# Redesigning a minibinder against the NADH:ubiquinone oxidoreductase 27 kD subunit

The surface this binder covers is made of several β-strands, flanked by a largely hydrophobic helical patch and a charged loop. It belongs to the 27 kD subunit of NADH:ubiquinone oxidoreductase from Anaerolineaceae. The binder is a 66-residue miniprotein.

Target sequence: MVNDYKTLIESLPGATSLAQRRDGWWMTAPDLDVLEMARKMKEWKARFSTMTGAMISENETAVIYHFCLDCQAYNLKVYTKGNSLPSISNILPAADWIEREIQDLYRVQFKDHPHPERLIRSLQTEPGLFREPGGAAGKSRR

Starting binder: MSESMKRVKKRLIELAGAEVVIRKASEDSYNLNIEQNGKPILMHVYEKESDDAIVNRVLSTFEVLQ

A model of the two together, with the target as the first chain:
């Protein structure tokens, strides 16, 4: 029954229950096996939408994997262990660029990344190193 | 930056008080660097996604990070 992806995702090693939000399904699973998750998403022909990174503490970053299956969003949150996670880029090449970006901004090491170059490491860079906010200028309502 | 990305940026600033920087990533996609209450997120989005889909995903992301 390949169309019951909620149940299949909840059966992944280390998975927890999915909770429905307005935009799709959400899971917080600190011990999710991200490599097996990525292999199954590839097998199911999921669309890899993106990843989100967020610093929790000096030694812990939340990483959210966003997928689409059968027009439903599945958002799977994990946490780094020892500031690292296995890279899923060898399984899902579409993750390559975003994993490198998260590594640069959040000091997450993606183990066995196919392109493991660190472009920038910045211990002096504050979380939230962004360009200026776009909200300073008034804009038309169009 | 496309009209849809301008609308998304405006809505995120208004609804969440967020600081938003948008960079083009490919012909049909963008990277959103969004910060709320000192918590930055990086999210890749496609131009074909609806404004509501992007905004709701960002808002839900901040919600689950609290």
């Amino acid at each position: 029954m390949v169309n019951d992806y909620k149940t299949l995702i909840e059966s992944l090693p280390g998975a927890t229950s999915l909770a429905q939000r307005r935009d799709g399904w959400w899971m917080t699973a600190p011990d999710l096996d991200v490599l097996e998750m990525a292999r199954k998403m590839k097998e199911w022909k999921a669309r890899f939408s993106t990843m989100t990174g967020a610093m929790i503490s000096e030694n812990e970053t939340a990483v959210i994997y966003h997928f689409c299956l059968d027009c439903q969003a599945y958002n799977l949150k994990v946490y780094t262990k020892g500031n690292s996670l296995p890279s899923i880029s060898n399984i899902l090449p579409a993750a390559d660029w975003i994993e490198r970006e998260i590594q640069d901004l959040y000091r997450v090491q993606f183990k066995d990344h196919p392109h493991p170059e660190r472009l920038i490491r910045s211990l002096q860079t504050e979380p939230g190193l962004f360009r200026e906010p776009g909200g300073a200028a008034g804009k038309s309502r169009r | 930056m496309s009209e849809s990305m301008k609308r998304v940026k405006k809505r995120l600033i208004e609804l969440a008080g967020a600081e938003v920087v948008i960079r083009k990533a490919s012909e049909d996609s963008y990277n959103l660097n969004i910060e709320q209450n000192g918590k930055p997120i990086l999210m890749h989005v496609y131009e074909k996604e609806s404004d509501d889909a992007i905004v709701n995903r960002v808002l839900s992301t901040f919600e689950v990070l609290q």

At the start, the binder's third strand lies against target T50 and T52 and reaches the helical patch around L105 and Y106. Its second helix covers target W26 and H66 and meets the loop at R21 and D23.

Every structure described here, and every gain, loss or lack of effect, is a computational estimate rather than a measurement. Each mutant changes a binder residue in the working design, meaning the best design so far, and is compared with that design.

## 1. R23Q

Binder R23, on the first strand, has no steady contact with the target. What happens when it becomes glutamine?

Prediction: The mutant ranks about level with the working design and is not kept. Glutamine makes no steady contact either, suggesting that the charge here contributes little.

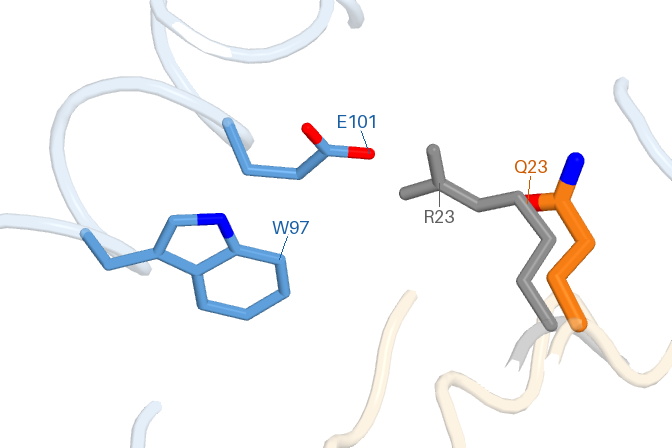
R23Q near target W97 and E101, with the old side chain in gray, the new one in orange and target residues in blue. These views use one predicted model apiece and draw its polar contacts as dashes; a bond that most other predictions lack is treated as absent in the text.

## 2. K9T

In the binder's first helix, K9 has no lasting partner on the target. How does a short, branched threonine fare there?

Prediction: Binding is expected to stay about the same, and K9 remains. The mutant cannot be placed reliably on the target, but the lysine had no evident interaction to lose.

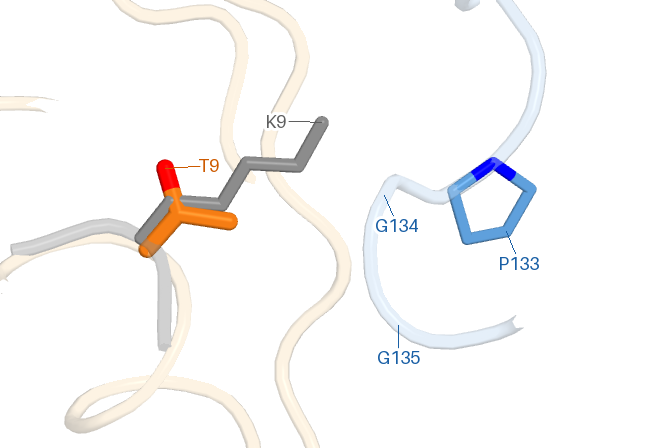
K9T overlaid on the earlier design's pose, with target P133, G134 and G135.

## 3. R57Y

Binder R57, on the second helix, rests against target H66. What does an aromatic tyrosine do in its place?

Prediction: The mutant is predicted to bind more weakly and is dropped. Its position on the target is uncertain. One possibility is that a rigid, neutral ring suits this site less well than a flexible, positive side chain, given that acidic target D23 is nearby.

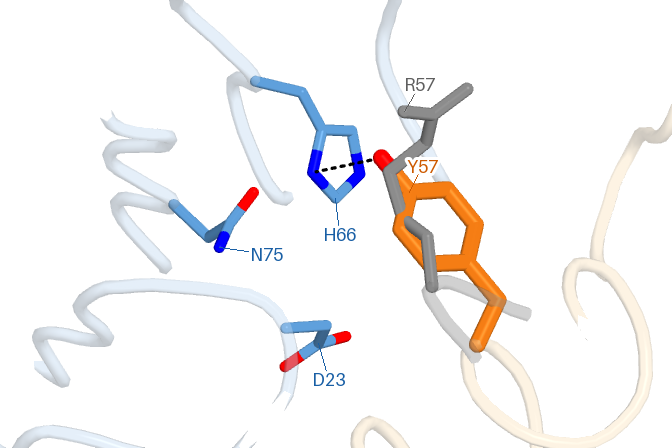
R57Y with target D23, H66 and N75.

## 4. N33G

On the binder's second strand, N33 touches target F130. What follows when glycine removes the side chain?

Prediction: There is no clear gain or loss, so N33 stays. The new contacts are unresolved, but the result suggests that the contact with target F130 is dispensable.

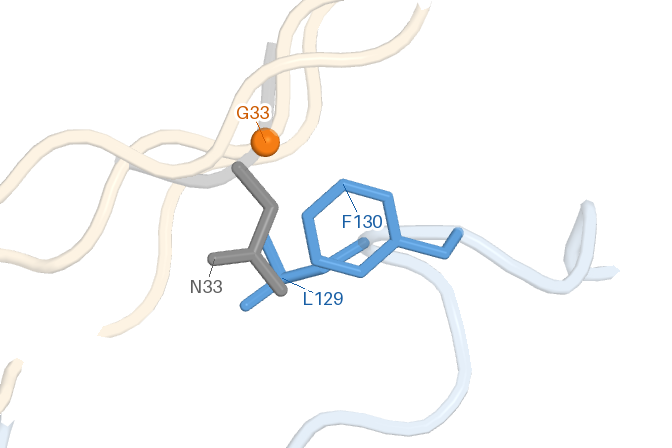
N33G beside target L129 and F130.

## 5. V21Y

Binder V21 sits on the first strand without engaging the target. Does a much larger tyrosine make a difference?

Prediction: The two designs score about alike, and valine is retained. Tyrosine finds no steady partner, probably because this position is too far from the target.

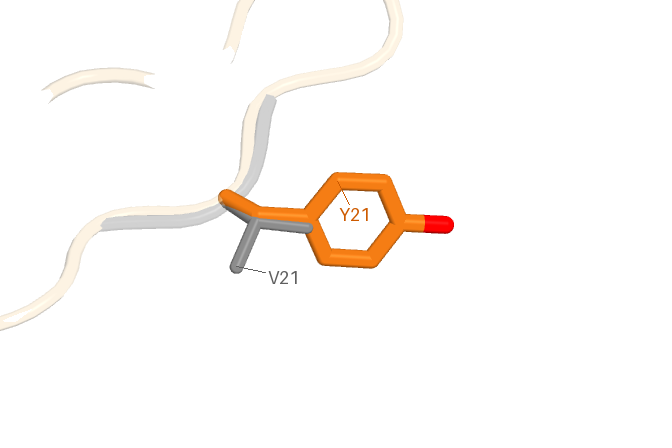
V21Y, with the old binder overlaid on the new pose and no target residue close enough to draw.

## 6. T61W

From the binder's second helix, T61 presses against target T52. What is the effect of putting tryptophan here?

Prediction: The change is predicted to destabilize the complex and is discarded. No dependable arrangement emerges for the mutant. A plausible reading is that the bulky ring crowds a space against the target's strands where threonine fits.

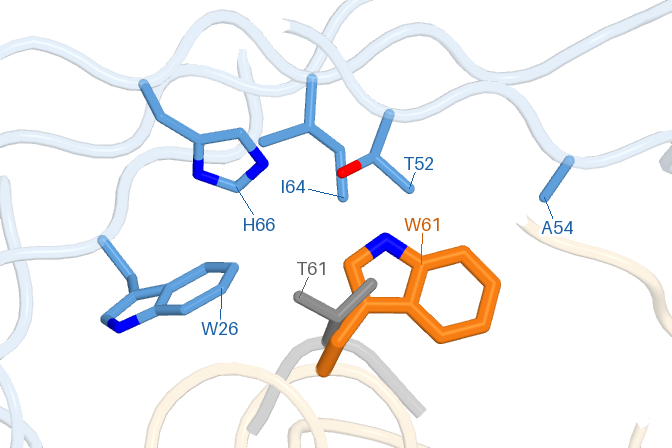
T61W overlaid on the earlier design's pose, with target W26, T52, A54, I64 and H66.

## 7. E3W

Binder E3, early in the first helix, makes no consistent target contact. How does tryptophan fare at this position?

Prediction: The ranking is essentially unchanged, and E3 stays. The mutant's placement is unclear, and nothing suggests that the added hydrophobic surface finds a use.

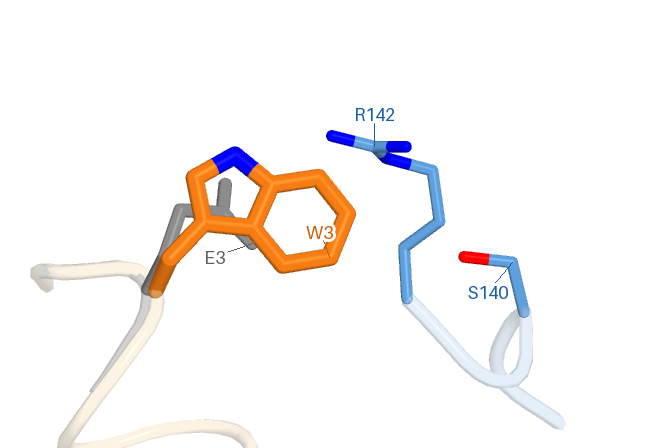
E3W overlaid on the earlier design's pose, with target S140 and R142.

## 8. K10Q

K10, also in the binder's first helix, lacks a steady target partner. What if neutral glutamine replaces it?

Prediction: The mutant is predicted to bind about as tightly as before and is set aside. Glutamine also stays out of the interface, which likely explains the indifference.

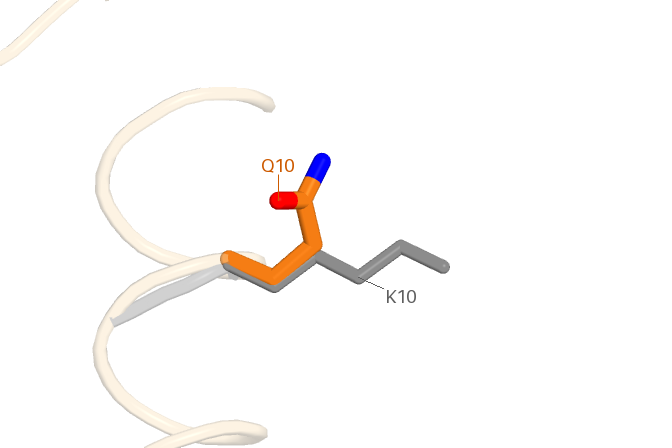
K10Q, with the old binder overlaid on the new pose and no target residue within drawing range.

## 9. R23N

Binder R23 still has no regular contact with the target. What does asparagine, shorter than the glutamine tried earlier, do here?

Prediction: It scores level with the working design, which keeps its arginine. Asparagine forms no lasting contact, so both amides point to a side chain that matters little to the interface.

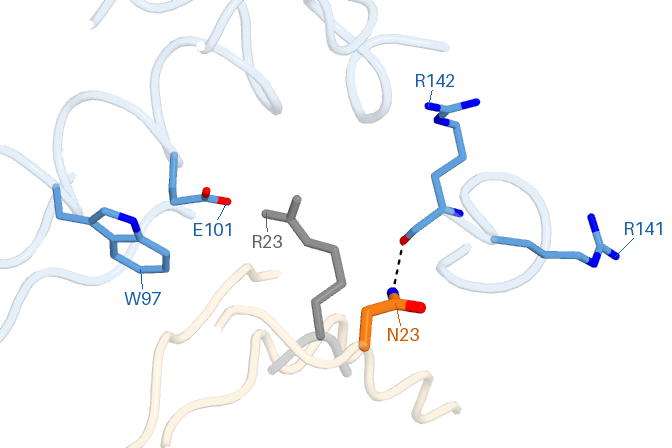
R23N with target W97, E101, R141 and R142.

## 10. R7G

Binder R7 lies in the first helix with no steady hold on the target. What comes of exchanging it for flexible glycine?

Prediction: The effect is neutral, and the change is not adopted. Glycine generally weakens helices, but no such cost shows in this ranking. How the mutant sits on the target is uncertain.

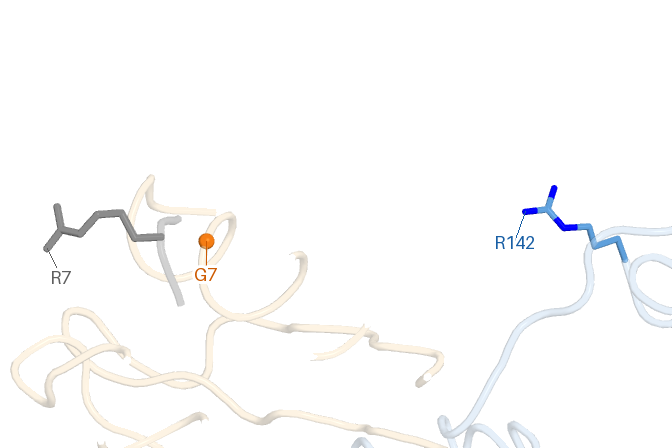
R7G near target R142.

## 11. I41L

On the binder's third strand, I41 contacts target T52, and its backbone hydrogen-bonds to target Y106. How does its isomer leucine compare?

Prediction: Leucine ranks neither clearly higher nor lower, so I41 remains. Its contacts cannot be assigned with confidence. Similar size and hydrophobicity may be enough here, and a backbone hydrogen bond need not depend on side-chain branching.

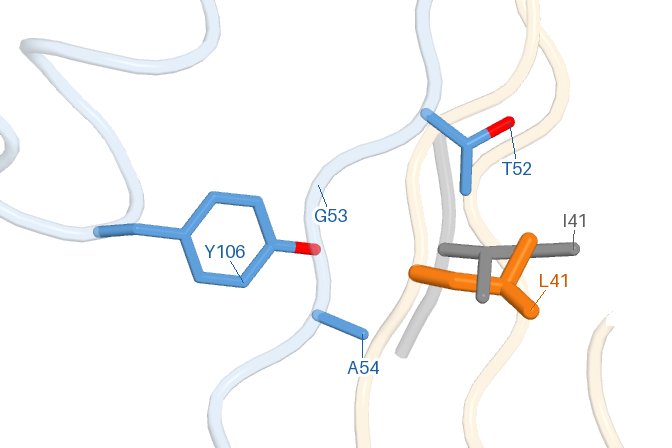
I41L with target T52, G53, A54 and Y106.

## 12. K39I

Binder K39, on the same strand, has no stable target contact. What happens when hydrophobic isoleucine takes over?

Prediction: The mutant is predicted to bind more tightly and becomes the working design. I39 only grazes target M55, so direct contact hardly explains the gain. Isoleucine favors strand conformations and may steady this segment, while also removing a charge near a nonpolar part of the target.

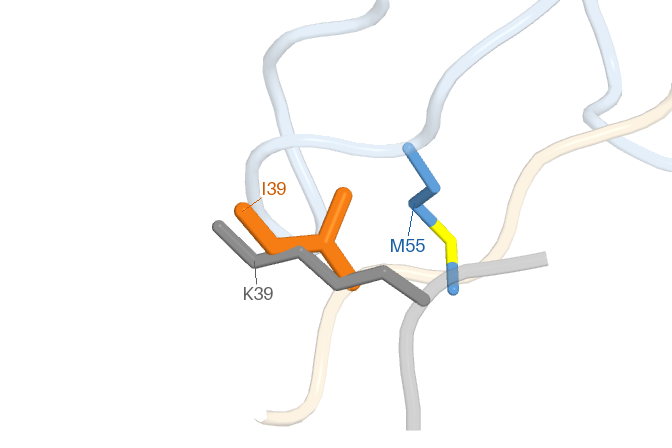
K39I beside target M55.

## 13. S60D

In the binder's second helix, S60 hydrogen-bonds to target D23 and leans on target W26. What does a negatively charged aspartate do here?

Prediction: This is a large predicted gain, and the working design now carries K39I+S60D. D60 nestles against target R21, R22 and W26. It forms a salt bridge with R22 and hydrogen-bonds to W26 and to the backbone of R22 and D23. Elsewhere, binder I39 now contacts target A54 and I56, and binder H44 gains a hydrogen bond to target T50.

The target loop seems well suited to a carboxylate. Its backbone NH groups, its arginines and the neighboring tryptophan offer hydrogen-bond donors and positive charge, which probably outweigh any repulsion from target D23.

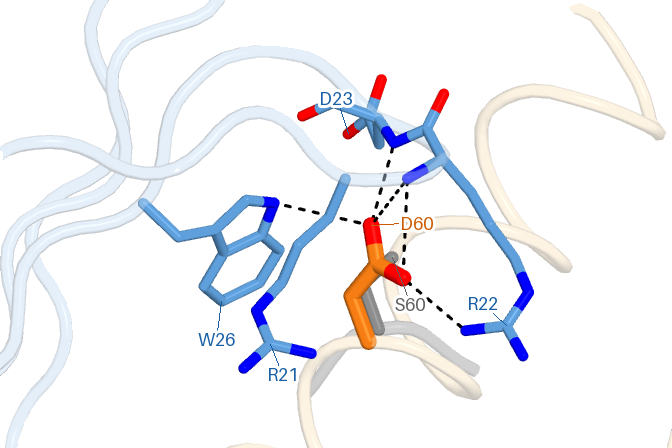
S60D with target R21, R22, D23 and W26.

## 14. P40V

In the working design, binder P40 on the third strand touches target M55 and Y106. Its backbone hydrogen-bonds to the M55 backbone and to Y106. How does valine serve in its place?

Prediction: The mutant scores below the working design, so proline stays. V40 keeps the backbone bond to target M55 but loses the other contacts. Binder I39 parts from target A54, binder L42 parts from target I102, and binder H44 loses its hydrogen bond to target T50. A new contact between binder L65 and target I56 apparently does not compensate. Proline's ring may both fit this spot and hold the strand in a shape that positions its neighbors.

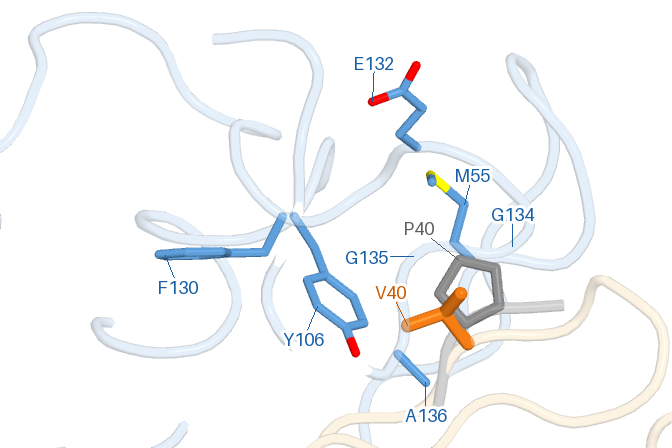
P40V with target residues including M55, Y106 and F130.

## 15. N56S

Binder N56, on the second helix, lies against target R22. What results from shortening it to serine?

Prediction: The computed stability of the complex is about the same, and N56 is retained. Serine still touches target R22, so either small polar side chain seems adequate.

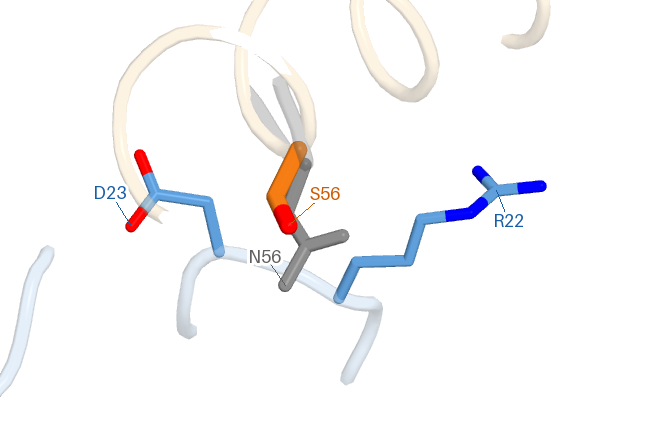
N56S near target R22 and D23.

## 16. L42Q

Binder L42, on the third strand, sits among target E101, I102, L105 and Y106. Its backbone hydrogen-bonds to the backbone of target G53 and to Y106. What happens with glutamine, similar in size but polar?

Prediction: The mutant is predicted to bind far more weakly and is rejected. Q42 retains only the contact with target L105. Binder I39 also loses target A54 and I56, and binder P40 loses its backbone bond to target M55. Burying an amide in this largely hydrophobic patch is probably costly, and the disturbance appears to spread along the strand.

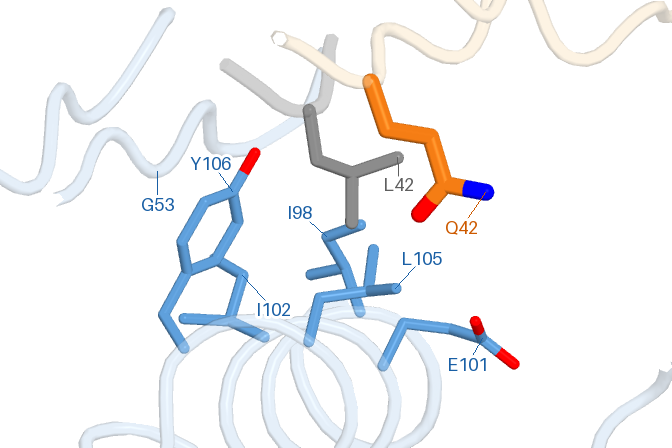
L42Q with target G53, I98, E101, I102, L105 and Y106.

## 17. I39S

Binder I39 currently rests on target A54 and I56. How does a small, polar serine do there?

Prediction: The result is a large predicted loss, and isoleucine stays. Serine has no steady target contact. Next door, binder P40 loses its backbone bond to target M55 and its packing against M55 and Y106, although binder N31 gains a contact with target W97. Since both lysine and serine fare worse than isoleucine, a hydrophobic, strand-favoring residue likely helps hold this end of the strand down.

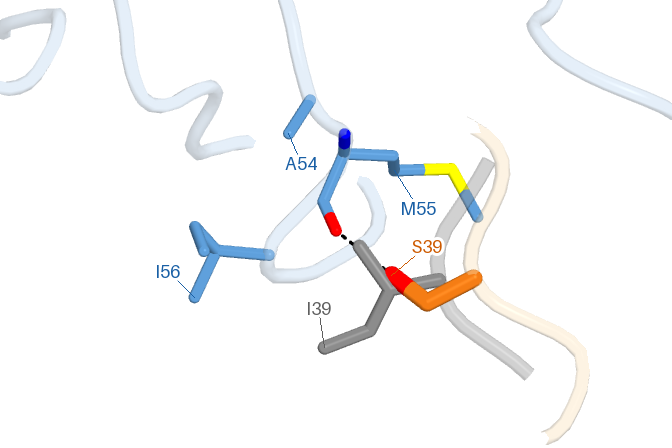
I39S with target A54, M55 and I56.

## 18. L59R

Binder L59, on the second helix, touches target R22. What is the effect of making it an arginine?

Prediction: The mutant ranks higher and becomes the working design. R59 still lies against target R22, bringing two positive charges close together, and binder N31 gains a hydrogen bond to target E101. The local contacts do not readily explain the gain. Nearby binder D60 and E63 may offset the repulsion, and arginine may suit this polar setting better than leucine.

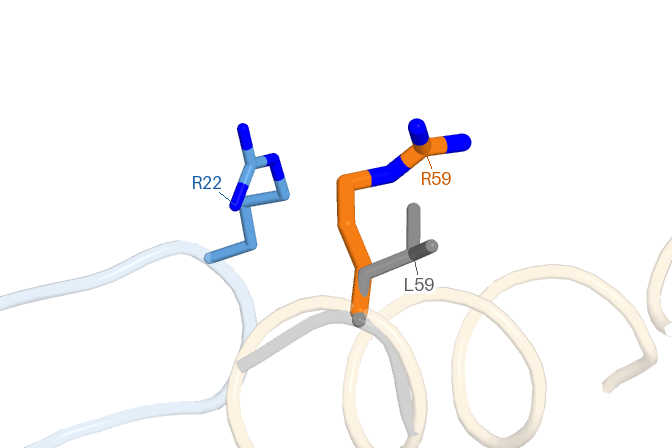
L59R beside target R22.

## The resulting design

The best design overall is K39I+S60D+L59R, which is predicted to bind far more tightly than the starting binder. Its interface is modelled with confidence.

Final binder: MSESMKRVKKRLIELAGAEVVIRKASEDSYNLNIEQNGIPILMHVYEKESDDAIVNRVRDTFEVLQ

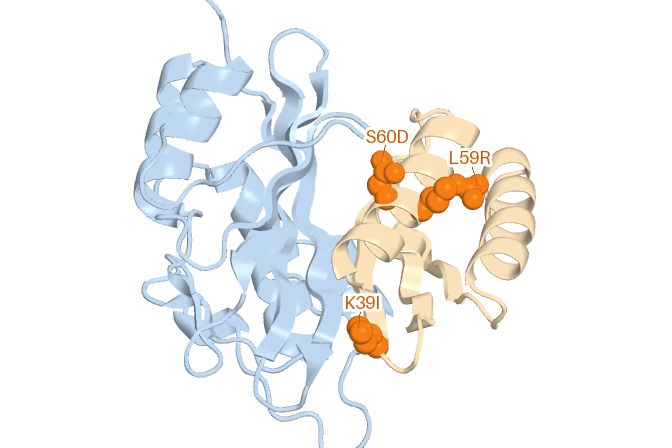
The whole final complex, with the target in pale blue, the binder in pale orange and the side chains of K39I+S60D+L59R as orange spheres.

## What this target wants from a binder

The predictions favor a binder strand that pairs with the backbone of target G53 and M55 and is supported by nonpolar side chains. Binder position 39 does best with isoleucine against target A54 and I56, position 40 with proline against target M55 and Y106, and position 42 with leucine against target I102, L105 and Y106. Binder position 41 accepts isoleucine or leucine.

On the binder's second helix, they favor aspartate at 60, where a carboxylate can engage the target's R21–D23 loop and W26. Arginine is preferred to tyrosine at binder position 57, where the final model shows a salt bridge to target D23, and to leucine at 59, for less certain reasons. Binder E63 also pairs with target R21 and R22, though no mutant tests its contribution.

The predictions argue against polar replacements at binder positions 39 and 42, valine at 40, and a residue as bulky as tryptophan at 61. The changes tried in the first helix and first strand, and at 33 and 56, make little predicted difference, so the third strand and second helix deserve the closest attention.